Scientist: How does an antibody grip a surface where greasy side chains sit between acidic and basic ones? That is the problem on this bacterial RusA family crossover junction endodeoxyribonuclease.

The target sequence is: MLPFEFIVTGSPVSLQTNNRTLLQNWKAKVRQAALDRLPVGASPIITPVRVIIAHYYKRQPPDIDNIIKPIIDGLNLVVYADDKQVTDLIVKRRNLKSLVNVQTIPAIIAQAFANDEPFVYVKIDVASEPFEL

The starting antibody Fv is: VH: EVQLVESGGGLVQPGGSLRLSCAASGFSLDVLMMTWVRQAPGKGLEWIGYIKIFFDKIYYASWAKSRSTISRDTSKNTVYLQMGSLRAEDMAVYYCARSSGDFLISLGAWGQGTTVTVSS VL: AIRMTQSPSSFSASTGDRVTITCQASESVSNLLSWYQQKPGKAPKLLIYYAKRLESGVPSRFSGSGSGTDFTLTISSLQPEDFATYYCAQFDPDDENQYVFGGGTKVEIK

The two are predicted to dock like this:
């Protein structure tokens, strides 16, 4: 099942929002995007994982550290069974207006990039070797 | 086939305790969440707690937390519920249940239940 | 903790009727909502999870809808085997992983 990749359309919601409805809808959107790519009846991963999050934005993105937890929580009990499994985390932010060449990116990014709207790319992979820095 | 069998019900006195077992067969407990739910006569379903067996993490309903203990014995493929300070309102059918396929907390398989009666 | 209110608590219906049961959360929730069917003397049976996804082996006449605080189970054409009590249940990972059932809705034969 690994690596597991998906796109969530739209702008991520900050952990610091006071709007519970907005936060819960975002978590549900993350969860649904993952479910749309999972095989029916797939069991959650129980081993350590590395999670890569890349926010492709157009305007004023949330602080990069504030987009993490809603996404990680949205995938809990779906892609992995417990959030302690996330031992490696890489978070990136990319300005869509700065991207002019797409020849070397994964096909999944190219499809979302063509829509010219903000999105979040998520990849779940095998955790790094213990001494890989 | 997947089976869950609860046992350990029966008559208990007020102030007493219960120890219920949920024996699983046809699947391994290692990757599943096992849940305890009860239903008083003529009443609705009430969640008690669950255990994430592989991670040894246990969560309780707020009302159950102070007097309940969920535990497991993976060598016997069995989960336990122990509850003390029993009262009349604890009279119920007690079910164990396990998670369904692609959502660990959705309760896709249930035992037939074991009945606890609390006498006065 | 989030409370779930089901309505109606009971009602009578005829075979062939379209049946709608509602479940309301006290606060906005994610799509971690399930629906269960229970017949007298039997354990509950899972029908729907993630608010809208049909469990394997459940007839397509069952469907789930809703978001936020309001969720609905629909039976498009009631069958004789559908006379039962229905429960919603919500899981809240943000409130100490609480799992909360609604009070139930009994569907009786008219």
């Amino acid at each position: 099942m690994l690596p597991f990749e998906f796109i969530v359309t739209g702008s991520p919601v900050s952990l610091q929002t006071n709007n519970r409805t907005l936060l819960q809808n975002w978590k549900a959107k993350v969860r649904q995007a993952a479910l749309d790519r999972l095989p029916v009846g797939a069991s959650p991963i129980i081993t350590p994982v590395r999670v890569i999050i890349a926010h492709y934005y157009k305007r004023q993105p949330p602080d990069i550290d504030n987009i993490i937890k809603p996404i990680i929580d949205g995938l809990n009990l779906v892609v992995y069974a417990d959030d302690k499994q996330v031992t490696d985390l890489i978070v990136k932010r990319r300005n869509l207006k700065s991207l002019v060449n797409v020849q070397t990116i994964p096909a999944i990014i190219a499809q979302a990039f063509a829509n010219d709207e903000p999105f979040v790319y998520v990849k779940i992979d095998v955790a790094s070797e213990p001494f890989e820095l | 086939e997947v089976q869950l069998v609860e046992s350990g019900g029966g008559l208990v006195q007020p102030g007493g305790s219960l120890r219920l077992s949920c024996a699983a067969s046809g699947f391994s407990l290692d990757v599943l969440m096992m849940t305890w739910v009860r239903q008083a006569p003529g009443k609705g379903l009430e969640w008690i707690g669950y255990i994430k067996i592989f991670f040894d993490k246990i969560y309780y309903a707020s009302w159950a937390k102070s007097r309940s203990t969920i535990s497991r014995d993976t060598s016997k493929n069995t989960v336990y519920l122990q509850m003390g300070s029993l009262r009349a309102e604890d009279m119920a059918v007690y079910y164990c249940a396990r998670s369904s396929g692609d959502f660990l907390i959705s309760l896709g398989a249930w035992g037939q239940g074991t009945t606890v009666t609390v006498s006065s | 903790a989030i409370r779930m209110t089901q309505s109606p608590s009971s009602f009578s219906a005829s075979t062939g009727d379209r049946v709608t049961i509602t479940c309301q959360a006290s606060e906005s929730v994610s799509n971690l909502l399930s629906w269960y069917q229970q017949k007298p003397g039997k354990a509950p049976k899972l029908l729907i999870y993630y608010a809208k996804r049909l469990e394997s082996g459940v007839p397509s006449r069952f469907s789930g809808s809703g978001s936020g605080t309001d969720f609905t189970l629909t039976i498009s054409s009631l069958q004789p085997e559908d006379f039962a009590t229905y429960y919603c249940a919500q899981f809240d990972p943000d409130d100490e992983n609480q799992y909360v059932f609604g009070g139930g809705t009994k569907v009786e034969i008219k």

Colleague: It must cover nonpolar patches while giving nearby charges suitable partners. All structures and binding outcomes here are computational estimates, with nothing measured. Numbering is sequential along each chain. Antibody residues carry HC or LC, for heavy or light chain, and unmarked residues are the target's.

Scientist: What does a candidate with HC Lys57Arg in CDR-H2 and LC Asn31Ser in CDR-L1 do?

Colleague: It is predicted to bind more weakly than the start. The arginine keeps the Asp82 salt bridge and adds Asp83, while the serine trades a hydrogen bond with Arg31 for one with Gln32. The pose shifts, and HC Leu104 leaves Leu77 and Ala81, which may outweigh the gain.

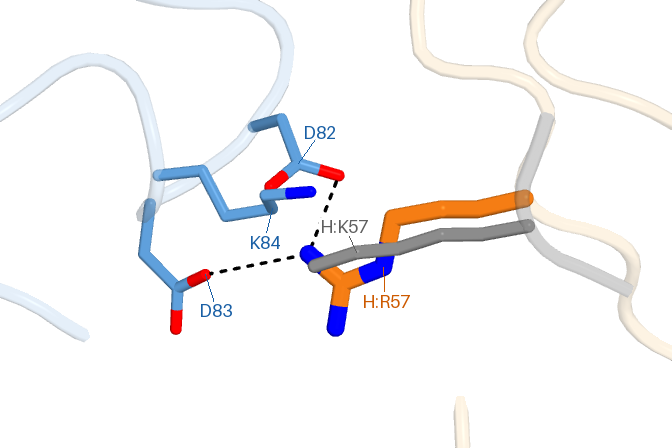
HC Lys57Arg near Asp82, Asp83 and Lys84, with the old side chain gray, the new one orange and target residues blue. Dashes in these pictures mark polar contacts in a single prediction; the discussion ignores those that don't recur across predictions.

Scientist: And HC Lys57Arg with HC Asp102Gln in CDR-H3?

Colleague: The modelled interaction gets stronger, making this the best design so far. The arginine still pairs with Asp82, and HC position 102 moves from Gly41 to Ala42. A neutral amide may suit that uncharged loop better, though neither substitution is isolated.

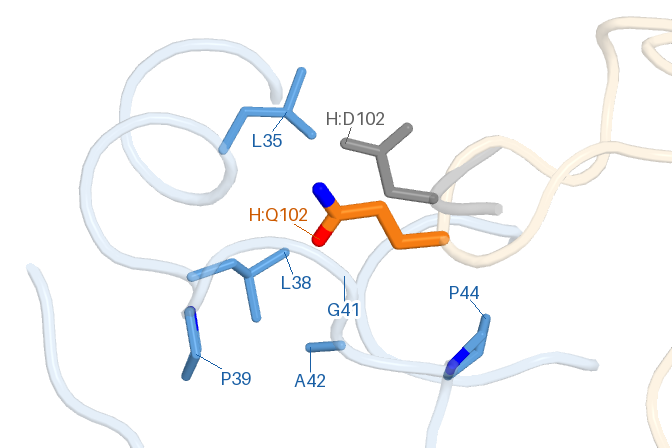
HC Asp102Gln beside Gly41, Ala42 and Pro44.

Scientist: From there, what about HC Arg57Phe with LC Tyr50His in CDR-L2?

Colleague: That is expected to be a much weaker binder. Phenylalanine lies against Asp82 and Lys84 but cannot form a salt bridge. The smaller histidine keeps Leu35 and loses the tyrosine's contact with Arg31.

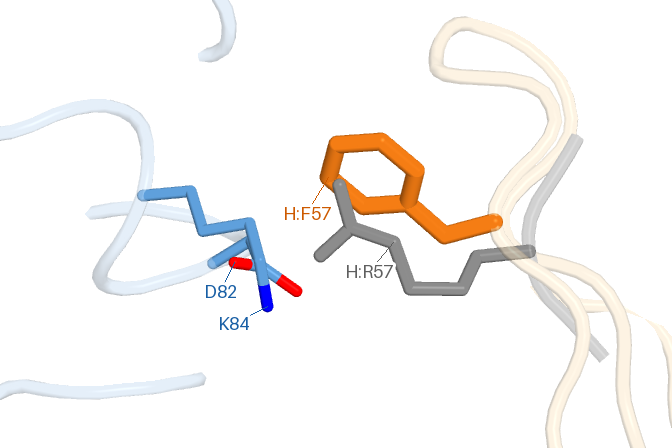
HC Arg57Phe beside Asp82 and Lys84.

Scientist: HC Leu104Arg in CDR-H3, with LC Ser30Thr in CDR-L1?

Colleague: The pair is predicted to be damaging. Threonine keeps the Arg31 hydrogen bond and adds backbone bonds to Gln24 and Ala28. However, the leucine nestled against Pro44, Leu77 and Ala81, whereas arginine only grazes Leu77. That nonpolar patch probably suits a charge poorly.

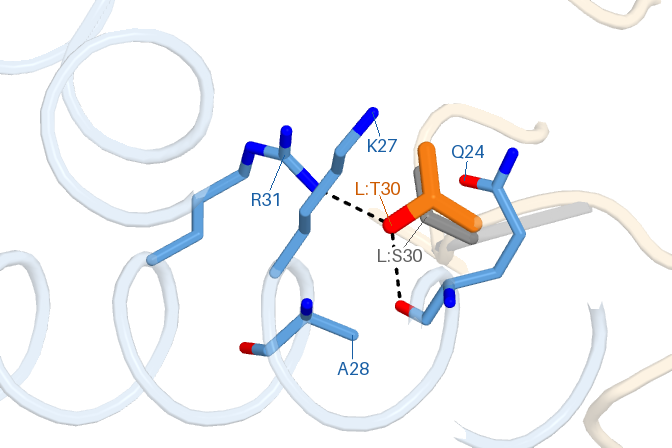
LC Ser30Thr among Gln24, Lys27, Ala28 and Arg31.

Scientist: How about LC Asn31Tyr with LC Phe91Trp in CDR-L3?

Colleague: Predicted binding is far weaker. The asparagine met Ala28 and Arg31, and the phenylalanine rested on Leu77. Larger rings might crowd these spots, but no reliable pose emerges to show it.

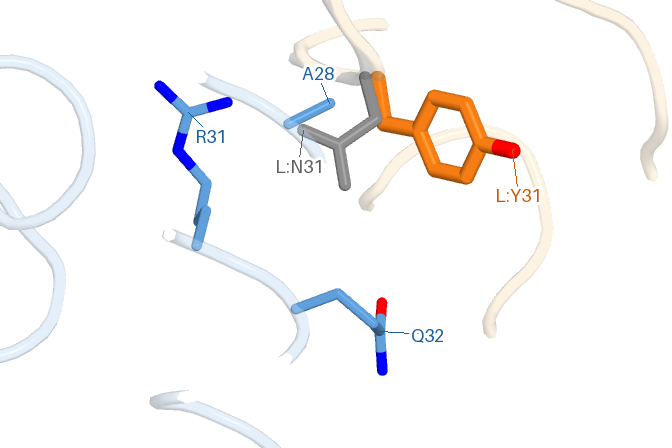
LC Asn31Tyr laid onto the earlier design's pose, near Ala28, Arg31 and Gln32.

Scientist: Suppose we combine HC Lys52Arg and HC Phe55Tyr in CDR-H2 with HC Leu104Ser?

Colleague: The modelled interaction gets much weaker. Arginine keeps the Asp82 salt bridge but loses the bond to Ala81's backbone, and tyrosine swaps Ala81 and Gln85 for Lys84. Serine largely vacates the leucine's patch, and LC Phe91 also leaves Leu77, so lost nonpolar contact is a plausible cause.

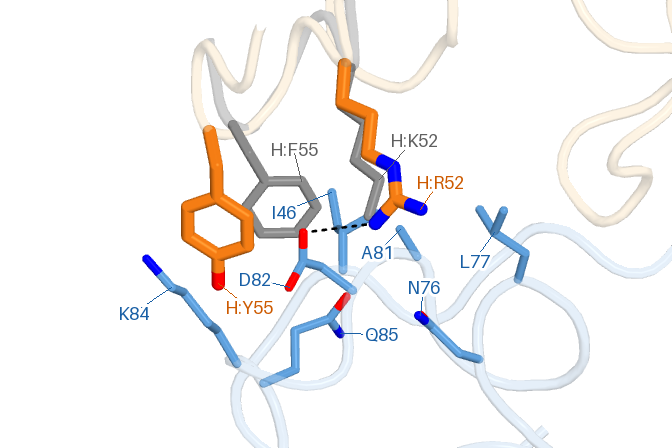
HC Phe55Tyr and HC Lys52Arg near Leu77, Ala81, Asp82 and Lys84.

Scientist: What happens with HC Arg57Gln and LC Asn31Asp?

Colleague: This candidate is predicted to bind more weakly. Aspartate turns the hydrogen bond with Arg31 into a salt bridge, but glutamine gives up the one with Asp82. Both neutral replacements at HC position 57 accompany setbacks, suggesting its charge matters.

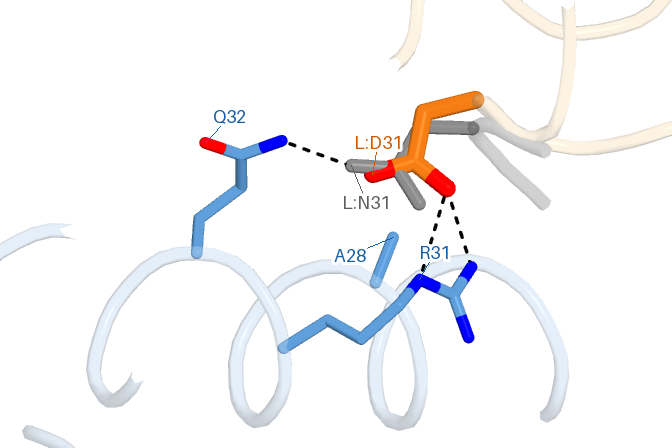
LC Asn31Asp beside Ala28, Arg31 and Gln32.

Scientist: And HC Phe55Tyr with HC Gly101Glu and HC Phe103Ala, those two in CDR-H3?

Colleague: Together they are predicted to be advantageous, giving a new best design so far. Tyrosine lies along Asp82, Lys84 and Gln85, polar surroundings that may suit its hydroxyl. The glutamate's backbone bonds to Ser43, while alanine relinquishes Leu35. The pose shifts, bringing LC Tyr50 onto Leu38, so the credit is hard to assign.

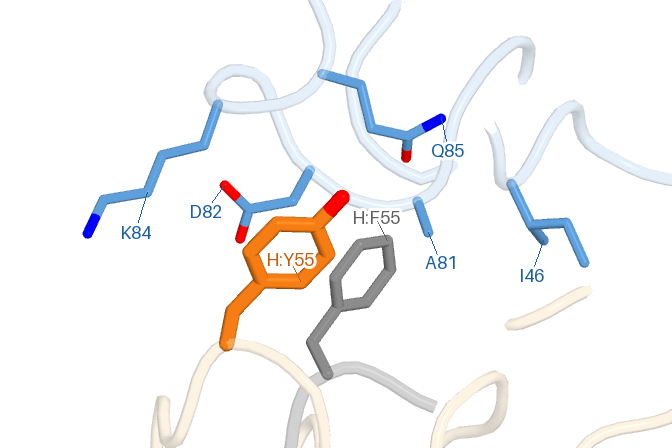
HC Phe55Tyr near Ala81, Asp82, Lys84 and Gln85.

Scientist: On that background, what do HC Lys52Leu, LC Ser30Gln and LC Tyr50Lys do?

Colleague: They are expected to make a far weaker binder. The original residues engaged Leu77, Ala81 and Asp82 from HC position 52, Arg31 from LC position 30, and Leu35 and Leu38 from LC position 50. Lysine seems ill suited to those leucines, but the pose is too uncertain to tell.

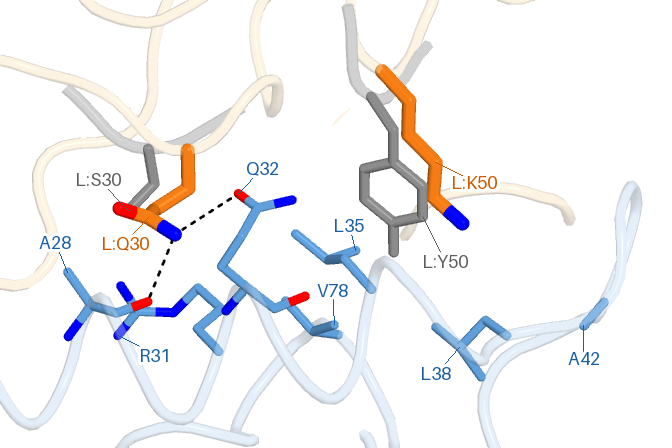
LC Ser30Gln and LC Tyr50Lys near Arg31, Leu35 and Leu38.

Scientist: LC Tyr50Leu, with LC Pro93Lys in CDR-L3?

Colleague: The modelled interaction gets weaker. Leucine holds Leu35 but misses Leu38. Where proline brushed Arg31, lysine forms salt bridges with Asp73 and Asp83, though it approaches the similarly charged Lys69. The pose shifts, and HC Glu101 loses Ser43.

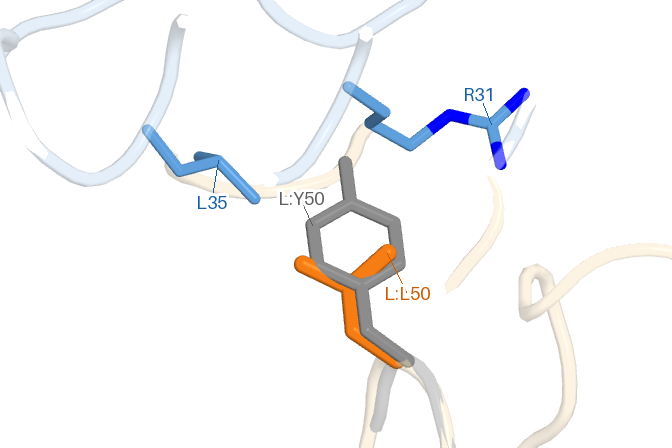
LC Tyr50Leu near Arg31 and Leu35, with the old binder laid onto the new pose.

Scientist: What about HC Met33Gln in CDR-H1 with LC Asn31Val?

Colleague: That is predicted to be damaging. Before and after, the HC position only skims Leu77, and the LC position Gln32 and Leu35, so direct contacts explain little. Elsewhere, LC Tyr50 and LC Arg53 lose their packing with Leu38.

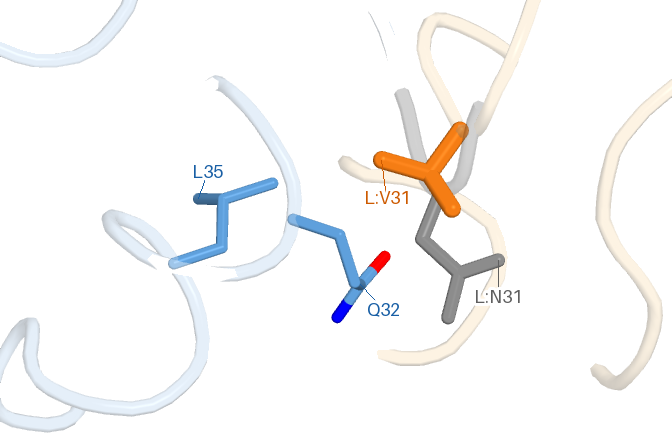
LC Asn31Val beside Gln32 and Leu35.

Scientist: And LC Tyr50Pro with LC Phe91Leu?

Colleague: This one is predicted to bind much more weakly. Leucine still reaches Leu77, but proline loses Leu38 and scarcely meets Leu35. It probably lacks the ring's reach and may distort the loop.

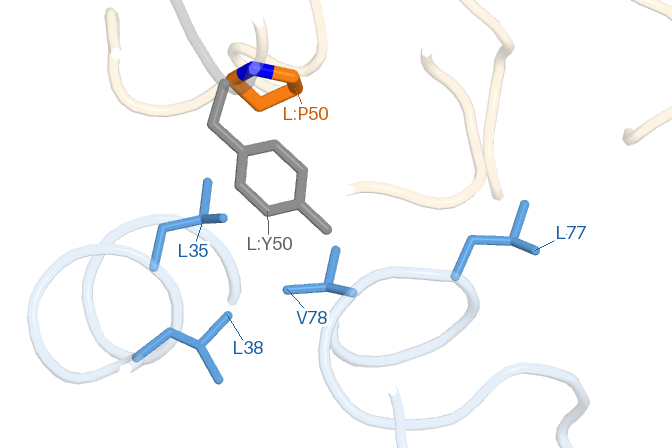
LC Tyr50Pro near Leu35, Leu38 and Val78.

Scientist: How do LC Leu32Tyr in CDR-L1 and LC Asp94Leu in CDR-L3 fare?

Colleague: The modelled interaction gets far weaker. Tyrosine keeps the packing with Arg31 and adds hydrogen bonds to it and to Asn76's backbone. Leucine keeps Gln24 and adds Lys27, without a charge to complement it. Meanwhile CDR-L2 loses Leu38 and Pro39, so local gains may come at a neighbouring loop's expense.

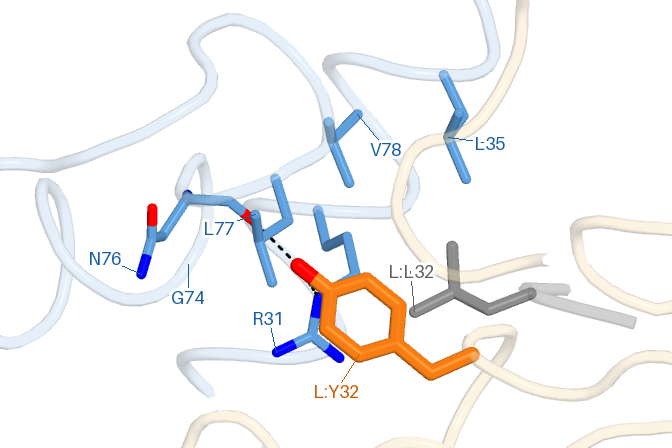
LC Leu32Tyr near Arg31, Asn76 and Val78.

Scientist: What about HC Lys52Gln with LC Asn31Ser?

Colleague: It is expected to be a stronger binder and becomes the best design so far. Serine hydrogen-bonds to Gln32 through both side chain and backbone, where asparagine hardly made contact. Glutamine surrenders the lysine's hold on Leu77, Ala81 and Asp82, so the contacts give no reason for it to help. The same serine accompanied a setback earlier, so context may matter.

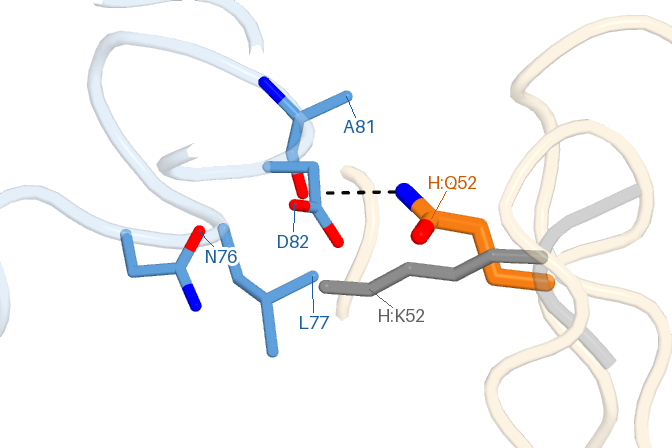
HC Lys52Gln near Leu77, Ala81 and Asp82.

Scientist: Then HC Val31Leu in CDR-H1 with LC Asp94Asn?

Colleague: They are predicted to be tolerated, with little change, and are not carried forward. Leucine sits on Ile46 as valine did. Asparagine loses a salt bridge with Arg31 but gains a backbone bond to Arg20, perhaps an even trade.

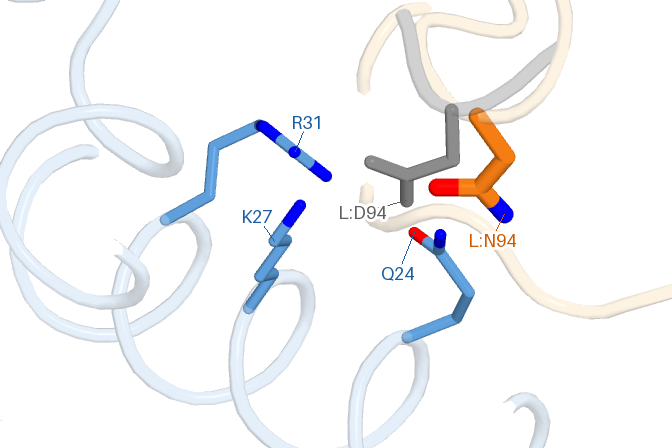
LC Asp94Asn near Gln24, Lys27 and Arg31.

Scientist: HC Gln102Asp with LC Ser31Gly?

Colleague: That candidate is predicted to bind far more weakly. Aspartate keeps Gly41 but loses Ala42, and glycine forfeits the hydrogen bonds to Gln32. Either loss could contribute.

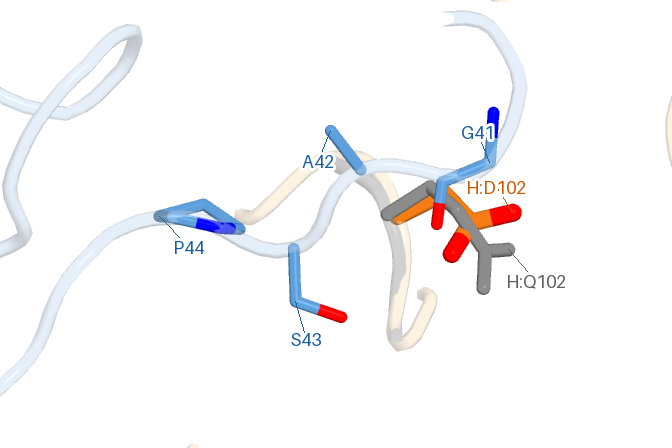
HC Gln102Asp beside Gly41, Ala42, Ser43 and Pro44.

Scientist: And the reversions HC Gln52Lys, HC Tyr55Phe and HC Glu101Gly?

Colleague: The modelled interaction gets weaker. Lysine regains Leu77, Ala81 and Asp82, and phenylalanine trades Lys84 for Ala81. Glycine keeps the backbone bond to Ser43, so that bond does not require glutamate. HC Gln102 loses Ala42, but the contacts do not clearly explain the decline.

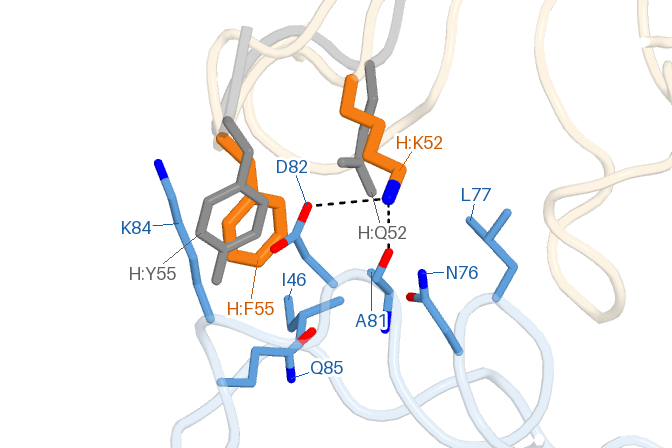
HC Tyr55Phe and HC Gln52Lys near Ala81, Asp82, Lys84 and Gln85.

Scientist: Which design comes out best overall?

Colleague: The one carrying HC Lys52Gln, HC Phe55Tyr, HC Lys57Arg, HC Gly101Glu, HC Asp102Gln, HC Phe103Ala and LC Asn31Ser. It is predicted to bind far more tightly than the start, with a confidently modelled interface.

Its sequence is: VH: EVQLVESGGGLVQPGGSLRLSCAASGFSLDVLMMTWVRQAPGKGLEWIGYIQIFYDRIYYASWAKSRSTISRDTSKNTVYLQMGSLRAEDMAVYYCARSSEQALISLGAWGQGTTVTVSS VL: AIRMTQSPSSFSASTGDRVTITCQASESVSSLLSWYQQKPGKAPKLLIYYAKRLESGVPSRFSGSGSGTDFTLTISSLQPEDFATYYCAQFDPDDENQYVFGGGTKVEIK

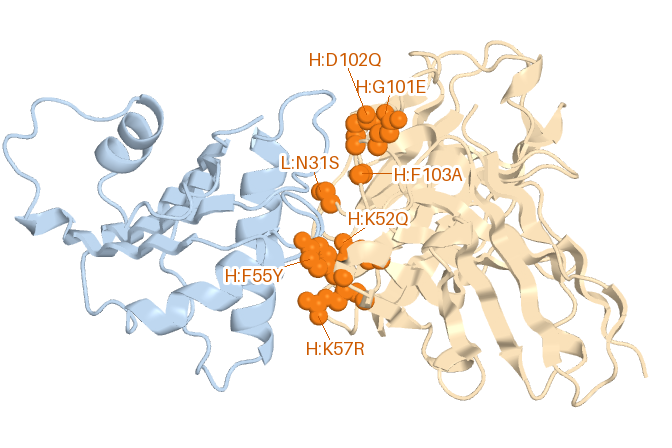
The whole final complex, with the target pale blue, the binder pale orange and side chains that differ from the start as orange spheres.

Scientist: So what does this target want from a binder?

Colleague: Substitutions came in groups, so individual preferences are inferences. The predictions favor nonpolar cover from HC Leu104 on Pro44, Leu77 and Ala81, LC Phe91 on Leu77, and LC Tyr50 on Leu35 and Leu38, with LC Arg53 bonding to the adjacent backbone. They favor positive HC Arg57 facing Asp82 and Asp83, with HC Tyr55 alongside, neutral HC Gln102 at Gly41 and Ala42, and small hydrogen-bonding LC Ser30 and LC Ser31 at Arg31 and Gln32. They disfavor charged or tiny side chains on the nonpolar patches, removing the charge at HC position 57, bulky rings at LC positions 31 and 32, and new salt bridges gained at the cost of existing packing.